# Substitutions in a minibinder against a Fido domain protein

The target is a Fido domain-containing protein from Oceanobacillus.

Target sequence: MKQWVDNTNFRLELAKTQKEMITVICESHIEFERIHPFADGNGRIDRLMMTYLLLKNNLPPLIIKGKEKVVYTRFLANQDIKEFSGFAEEKVTKEKERIKAFENRQSNDL

Starting binder: QYEIYRREFRRRVRRTGSVIEAAVDAVNEPWERGDDDEDEEASAMRSVVAVYELADTYGDDDVLLRLL

Here is the predicted structure of the unmutated complex.
């Protein structure tokens, strides 16, 4: 348990780019699911931990809903780090663009 | 707009009696609803508030250990 936390934190300290950070977070998420498949029975805590890691590292949260659930579940089942990381990177980039556009509107309105 | 979501989250905490349970519920709401039409901005704000309130409650160093 604590070893997973220590390993994840150490790997994040070494990550230098957004892509590297997202890869570490995705690897850690898949690894945690494999080690503790019954942590909450449905992966609800796992998704909270992933969101926490993203936000702690100044990345937006990853929202998985609707049809994305099937794709996400497939990445975890196959332990497909590359596809999961690509999926996460795309969503993080989109969310950052939305946040920047929102902040510009707020500044201009004031 | 952050304050609206913070008040909503604190209502979840009062209802559940647990900051952790409230955060789990908030982050997983889009997953559990399954609706593609859900407002992603609102979902993101709920997740941000949940994580910030967790960090404020337990301190950054302890959040992961608390979730185990």
């Amino acid at each position: 348990m604590k070893q997973w936390v220590d390993n994840t934190n150490f790997r994040l300290e070494l990550a230098k780019t957004q892509k590297e950070m997202i890869t570490v977070i995705c690897e850690s998420h898949i690894e945690f699911e494999r080690i503790h498949p019954f942590a909450d029975g449905n992966g609800r805590i796992d998704r909270l931990m992933m969101t926490y890691l993203l936000l702690k590292n100044n990345l937006p949260p990853l929202i998985i809903k609707g049809k994305e659930k099937v794709v996400y579940t497939r990445f975890l089942a196959n332990q497909d780090i590359k596809e999961f990381s690509g999926f996460a990177e795309e969503k993080v980039t989109k969310e950052k663009e939305r946040i920047k556009a929102f902040e510009n509107r707020q500044s201009n309105d004031l | 707009q952050y304050e609206i979501y913070r008040r909503e989250f604190r209502r979840r905490v009062r209802r559940t009696g647990s900051v952790i349970e409230a955060a789990v519920d908030a982050v997983n709401e889009p997953w559990e609803r399954g609706d593609d039409d859900e407002d992603e901005e609102a979902s993101a704000m709920r997740s941000v508030v949940a994580v910030y309130e967790l960090a404020d409650t337990y301190g950054d160093d302890d959040v992961l250990l608390r979730l185990l």

All structures and binding outcomes here are computational predictions, and none has been measured.

## W31L and A44R

What happens when the starting binder takes W31L in helix 2 and A44R in helix 3? The modelled interface improves. Like the tryptophan, L31 lies against target R47, I64 and K69. It gives up target Y72 and a hydrogen bond to K69, but the backbones of binder L31 and P30 now bond to those of target I64 and G66. The smaller side chain may let the chains draw closer.

Meanwhile, where alanine hardly reached the target, binder R44 rests on target P61 and forms a salt bridge with E95. Either substitution could be responsible, and both enter the template, the best design so far, on which each new design is built.

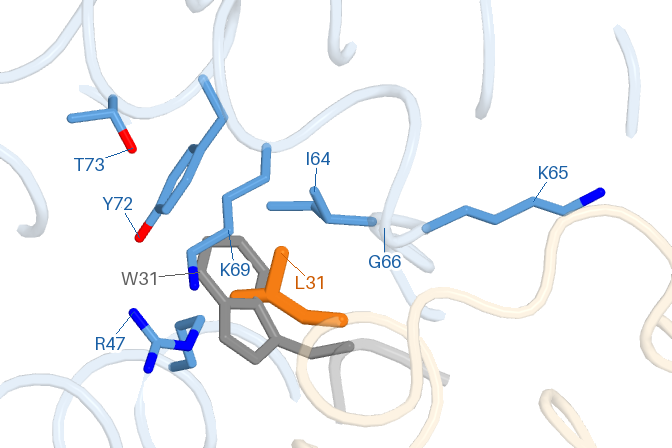
W31L near target R47, I64, G66, K69 and Y72, with the old side chain gray, the new one orange and target residues blue. In every panel, a dashed line is a polar contact in that particular model; the description keeps to bonds found in a majority of the models.

## V24A

Does shortening a helix 2 side chain with V24A matter? The modelled interface holds steady. Valine sat against target R44, whereas alanine only grazes target R44, I45 and L48. That packing appears dispensable, but removing it gains nothing, so the template keeps V24.

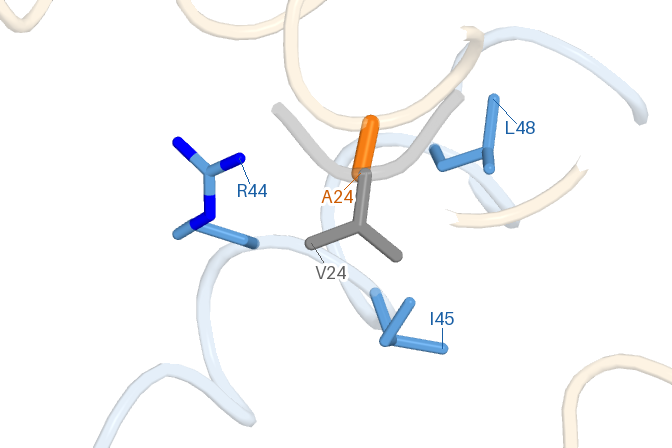
V24A beside target R44, I45 and L48.

## N28D and R44P

How does the binder fare with N28D and R44P? Its modelled interface deteriorates, and neither is kept. In helix 2, N28 made hydrogen bonds to target R47 and the backbone of target R44. Aspartate forms a salt bridge with that R47, but its side chain cannot donate a hydrogen bond. At binder position 44, proline loses the hold on target P61 and E95 and may also distort helix 3. Either change could explain the result.

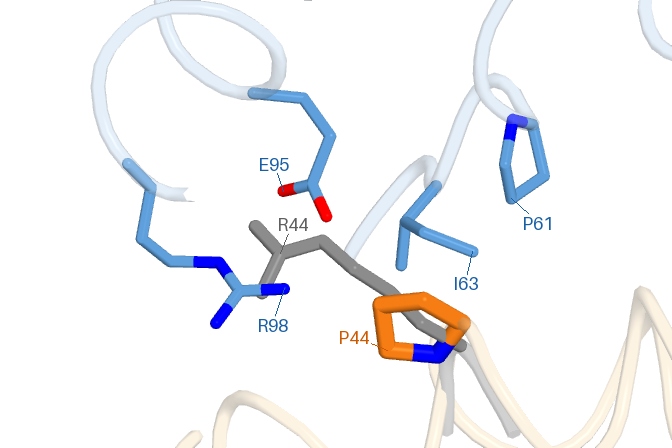
Binder R44P with target P61, I63, E95 and R98.

## V27I and E32R

What follows from V27I and E32R, both in helix 2? The modelled interface is about the same, so the template stands. I27 retains valine's contacts with target L48 and T51 and adds R47. The charge reversal at binder position 32 removes a salt bridge to target R44, and binder D25 loses its bridge too. Binder E21 pairs with that arginine instead, which suggests that the acids along this helix can cover for one another.

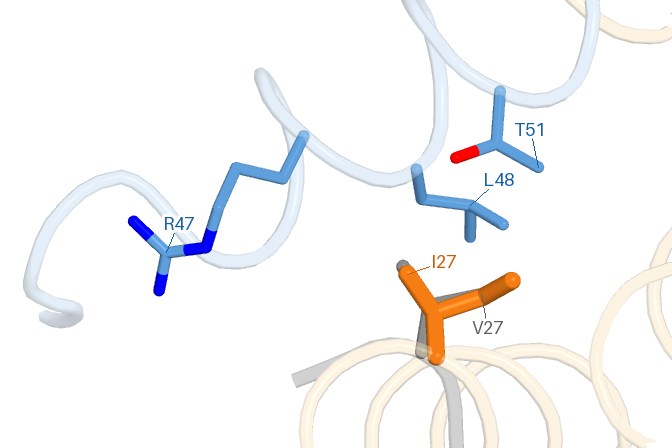
V27I among target R47, L48 and T51.

## E32M and L64I

And if E32M is paired with L64I in helix 4? The modelled interface deteriorates, and the pair is dropped. Binder E21 again replaces E32 as a partner for target R44, an exchange tolerated in the previous design. I64 touches target V5, M49 and Y52 just as leucine did, but binder L68 slips off V5. Isoleucine branches closer to the backbone and may seat helix 4 less well, though its effect is not isolated.

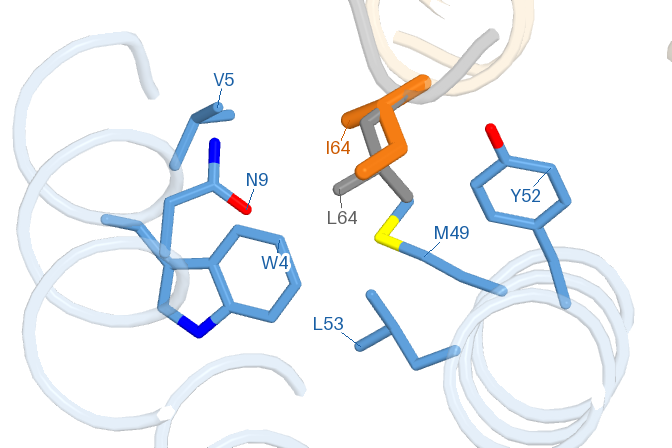
L64I with target V5, M49, Y52 and their neighbours.

## E21A and L54F

What do E21A in helix 2 and L54F in helix 3 bring? The modelled interface deteriorates sharply, and the template is retained. E21 only brushed target R44, so alanine removes little direct contact. F54 keeps leucine's contact with target L48 and adds Y52, but other contacts shift: binder V27 leaves target T51, and binder R44 leaves target P61. The ring may be too bulky here, nudging the binder out of place.

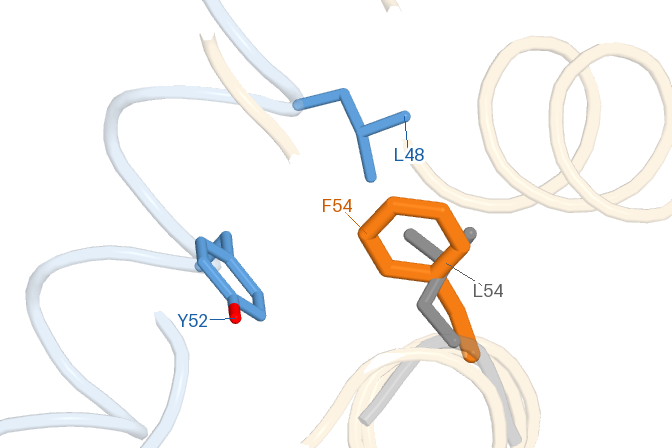
L54F near target L48 and Y52, with the old binder laid onto the new pose.

## E41L

What does E41L, exchanging an acid for a hydrophobic residue in helix 3, do alone? It leaves the modelled interface much as it was. The salt bridge to target R98 disappears and leucine finds no stable partner, while binder S43 settles against target I63. The bridge seems unnecessary in this template, perhaps because binder E40 also pairs with R98. E41 stays.

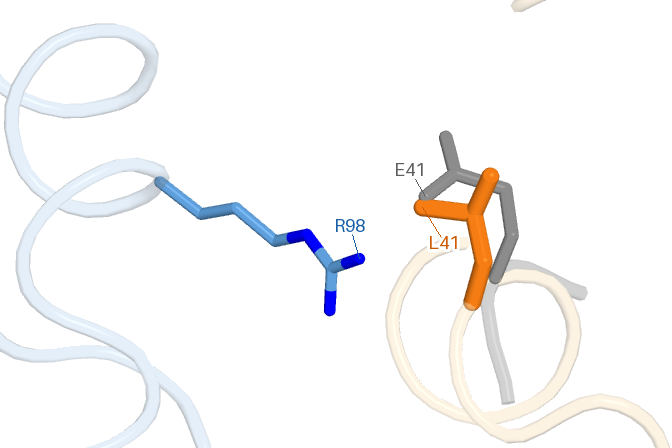
E41L beside target R98.

## L31Q

How is a polar side chain, L31Q, received in helix 2? The modelled interface neither improves nor deteriorates appreciably. Glutamine preserves the backbone bond to target I64 and the packing on I64 and K69, and reaches Y72. It also gains a hydrogen bond to target R47 as binder N28 loses its own, so gains and losses may cancel. The template keeps leucine.

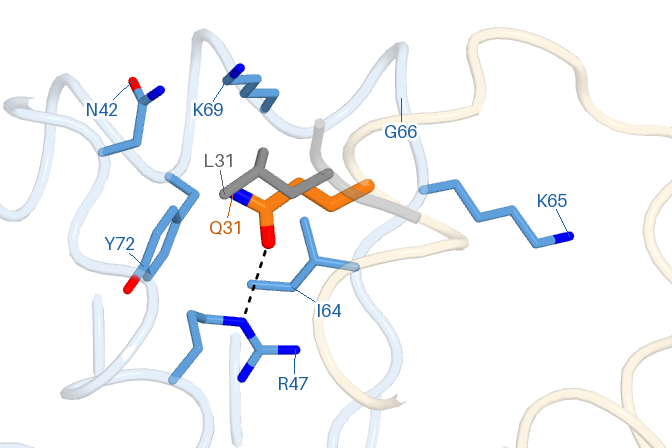
L31Q among target R47, I64, K69 and Y72.

## V48L and V63W

Suppose two valines grow, with V48L in helix 3 and V63W in helix 4: what then? There is no clear change in the modelled interface, and neither is adopted. Binder L48 stays on target L55 but leaves P61, while W63 loses valine's contact with target Y52 and finds no replacement. The extra bulk buys no packing, and the lost contacts apparently cost little.

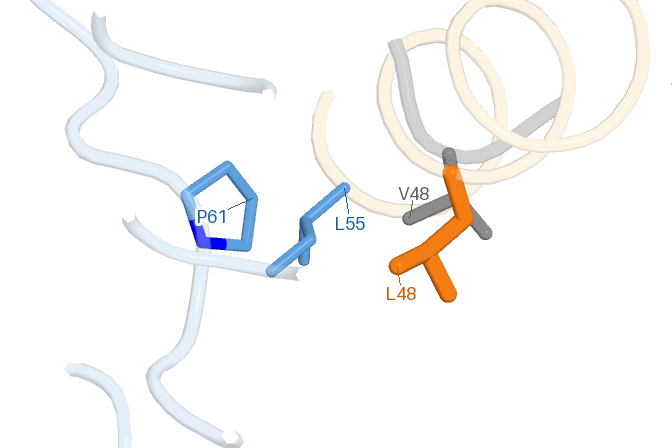
Binder V48L next to target L55 and P61.

## I20P and P30I

What if helix 2 gains one proline and loses another, through I20P and P30I? The modelled interface deteriorates badly, and both are discarded. I20 had only a glancing contact with target L48, but proline there could disturb the helix. P30 lay on target I63 and bonded to the backbone of G66, whereas I30 sits against target L48. Binder L31 also loses its backbone bond to target I64. This stretch seems to have shifted away from the target loop, and either substitution might be the cause.

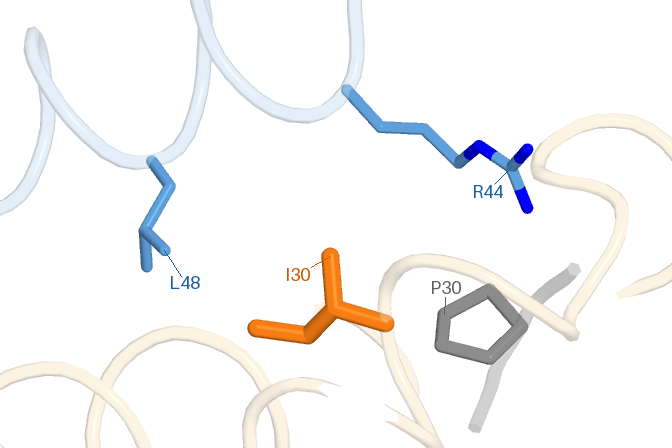
P30I with target R44 and L48, the old binder superimposed on the new pose.

## A23I and L54I

How do two isoleucines fare, A23I in helix 2 and L54I in helix 3? The modelled interface deteriorates severely, leaving the template in place. A23 and L54 both rested on target L48, but the new binder cannot be placed reliably, so there are no new contacts to interpret. Crowding around that leucine or between the binder's own helices is only a guess.

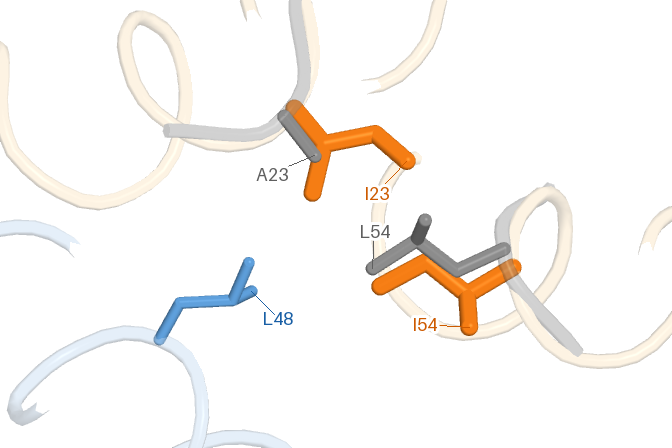
A23I and L54I with target L48.

## S43A

Does removing a single hydroxyl from helix 3, with S43A, make a difference? The modelled interface improves, and A43 joins the template. The contacts do not explain why, since serine and alanine both just skim target I63. Alanine favors helices and is easier to remove from water, either of which might help. Binder V48 leaves target P61 and binder R44 loses its bridge to target E95, so neither contact looks essential.

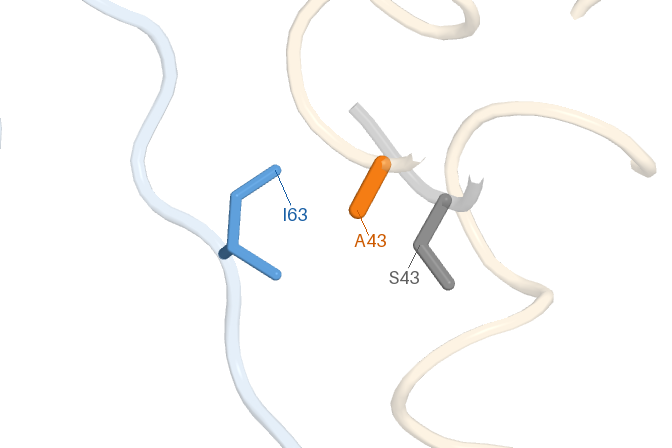
S43A beside target I63.

## R44Q and V48L

Where do R44Q and V48L, both in helix 3, take the new template? The modelled interface deteriorates, so they are set aside. Binder R44 lay along target P61 and I99, despite the nearby positive charge of R98. Glutamine touches target P61, I63 and E95 but misses I99, and binder E41 loses its bridge to target R98. Binder position 48 contacts target L55 either way. Because V48L was tolerated in an earlier pair, losing the arginine is the likelier cause.

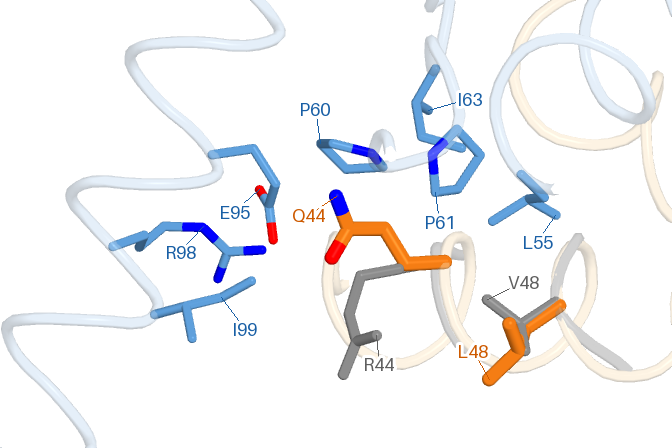
Binder R44Q and V48L with target L55, P61, I63, E95, R98 and I99.

## R44K and D60G

What about R44K, which keeps the charge, together with the loop substitution D60G? The modelled interface deteriorates here too, and neither is carried forward. Lysine forms a salt bridge with target E95 but lacks arginine's contact with I99, while binder E40 and E41 lose target R98 and F102, respectively. G60 gives up a backbone hydrogen bond with target Y52 and may loosen the loop. The two effects cannot be separated, but a new salt bridge evidently guarantees nothing.

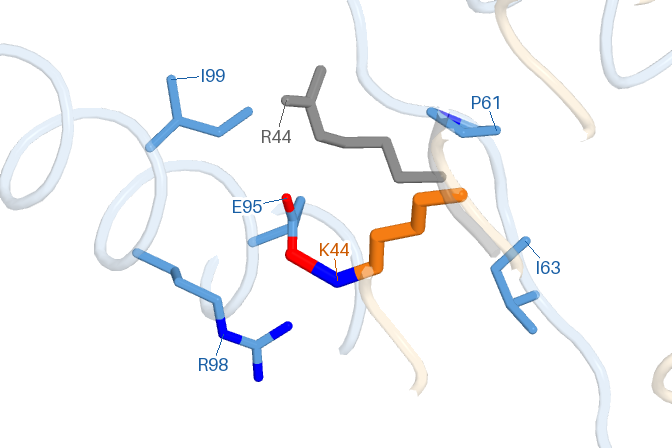
Binder R44K among target P61, I63, E95, R98 and I99.

## E32R and E40H

What comes of replacing two acids, with E32R in helix 2 and E40H in helix 3? The modelled interface deteriorates, and the template is unchanged. Binder E21 once more takes over target R44 from position 32. H40 trades glutamate's salt bridges with target K65 and R98 for hydrogen bonds to K65, E95 and R98, while binder E41 loses its bridge to R98. Histidine has more partners, yet the pair makes the binder less negative against basic target residues, which may outweigh them.

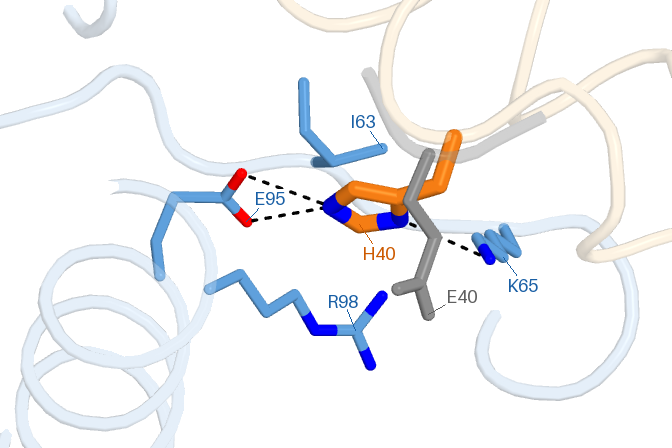
E40H with target I63, K65, E95 and R98.

## E40V and D60S

And if the two acids replaced are those in E40V and D60S? The modelled interface improves, and the template takes both. V40 gives up the salt bridges to target K65 and R98 but still leans on R98, which remains paired with binder E41. In the loop, S60 preserves the backbone hydrogen bond with target Y52. Binder P30 loses its bond to target G66, and no new contact accounts for the gain. Valine may suit the nonpolar stem of target R98, or serine may suit the loop.

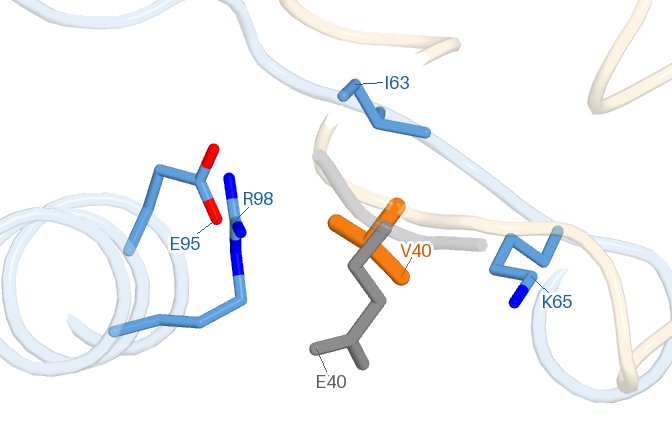
E40V with target I63, K65, E95 and R98.

## S60D and V63G

What happens when S60D restores the aspartate and V63G puts glycine in helix 4? The modelled interface deteriorates, so S60 and V63 remain. Both positions lose their grip on target Y52, binder L64 and L68 leave target V5, and binder L67 leaves target M49. V63W also lost Y52 without evident cost, so a glycine that unsettles the helix is a more plausible explanation than that contact alone. The aspartate may contribute as well.

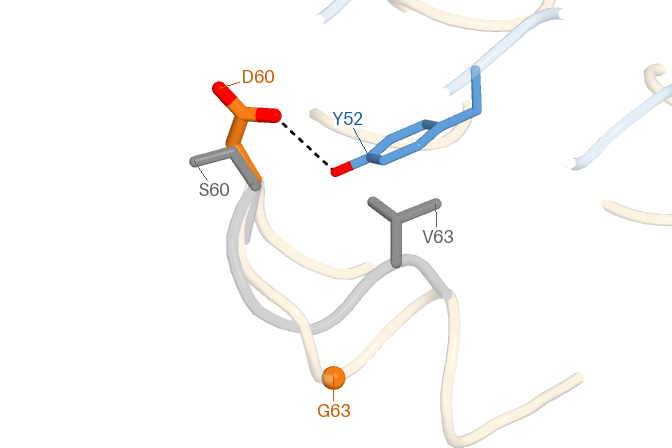
S60D and V63G beside target Y52.

## E41A and R44L

How does helix 3 respond to two nonpolar substitutions, E41A and R44L? The modelled interface deteriorates greatly, and both are rejected. Alanine loses the salt bridge to target R98 and the packing on F102. Leucine touches target P61, I63, E95 and R98 but, like glutamine and lysine, misses I99. The tolerance of E41L points toward R44L as the cause, although E41 may matter more now that binder position 40 is uncharged.

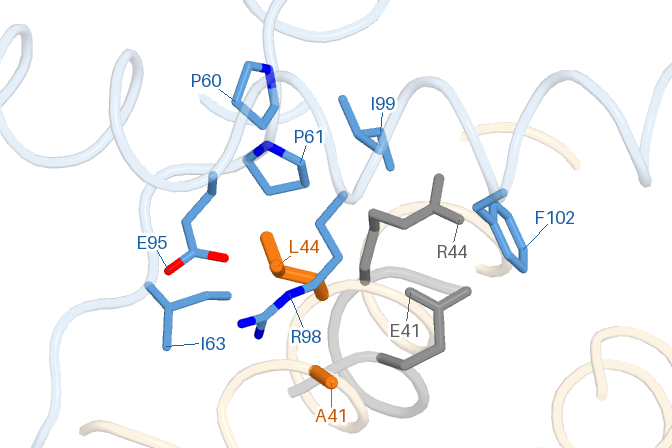
Binder E41A and R44L with target P61, I63, E95, R98, I99 and F102.

## What the target wants from a binder

The best design carries W31L, E40V, S43A, A44R and D60S. Its modelled interface is confidently predicted and greatly improved over the start.

Final binder: QYEIYRREFRRRVRRTGSVIEAAVDAVNEPLERGDDDEDVEAARMRSVVAVYELADTYGSDDVLLRLL

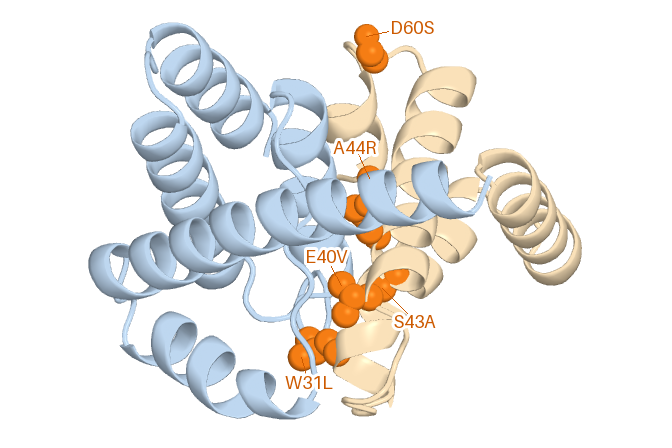
The final complex, with the target pale blue, the binder pale orange and the side chains that differ from the start as orange spheres.

The predictions favor a closely fitted hydrophobic centre. Binder A23, V27, V48, V51 and L54 cover target L48, T51, Y52 and L55, while binder V63 and leucines 64, 65, 67 and 68 meet target M1, V5, M49 and Y52. No design that enlarges these side chains improves the modelled interface.

Around that centre, they favor N28 and an acidic helix 2 facing target R44 and R47, with P30 and a medium-sized residue at 31, leucine or glutamine, against the target loop at I63 and I64. In helix 3 they favor alanine at 43 and arginine at 44, reaching target P61 and I99. Every design that replaces this arginine fares worse, although each carries a second substitution. V40 and E41 face target R98, and V40 is favored in combination with S60 beside target Y52.

The predictions argue against designs that add bulk or branching at binder positions 23 and 54, move prolines within helix 2, or put glycine at 60 or 63, though all this evidence comes from paired substitutions. Extra contacts and salt bridges are not reliably rewarded, and the predicted preference seems to be for side chains that fit while leaving the binder's helices well seated.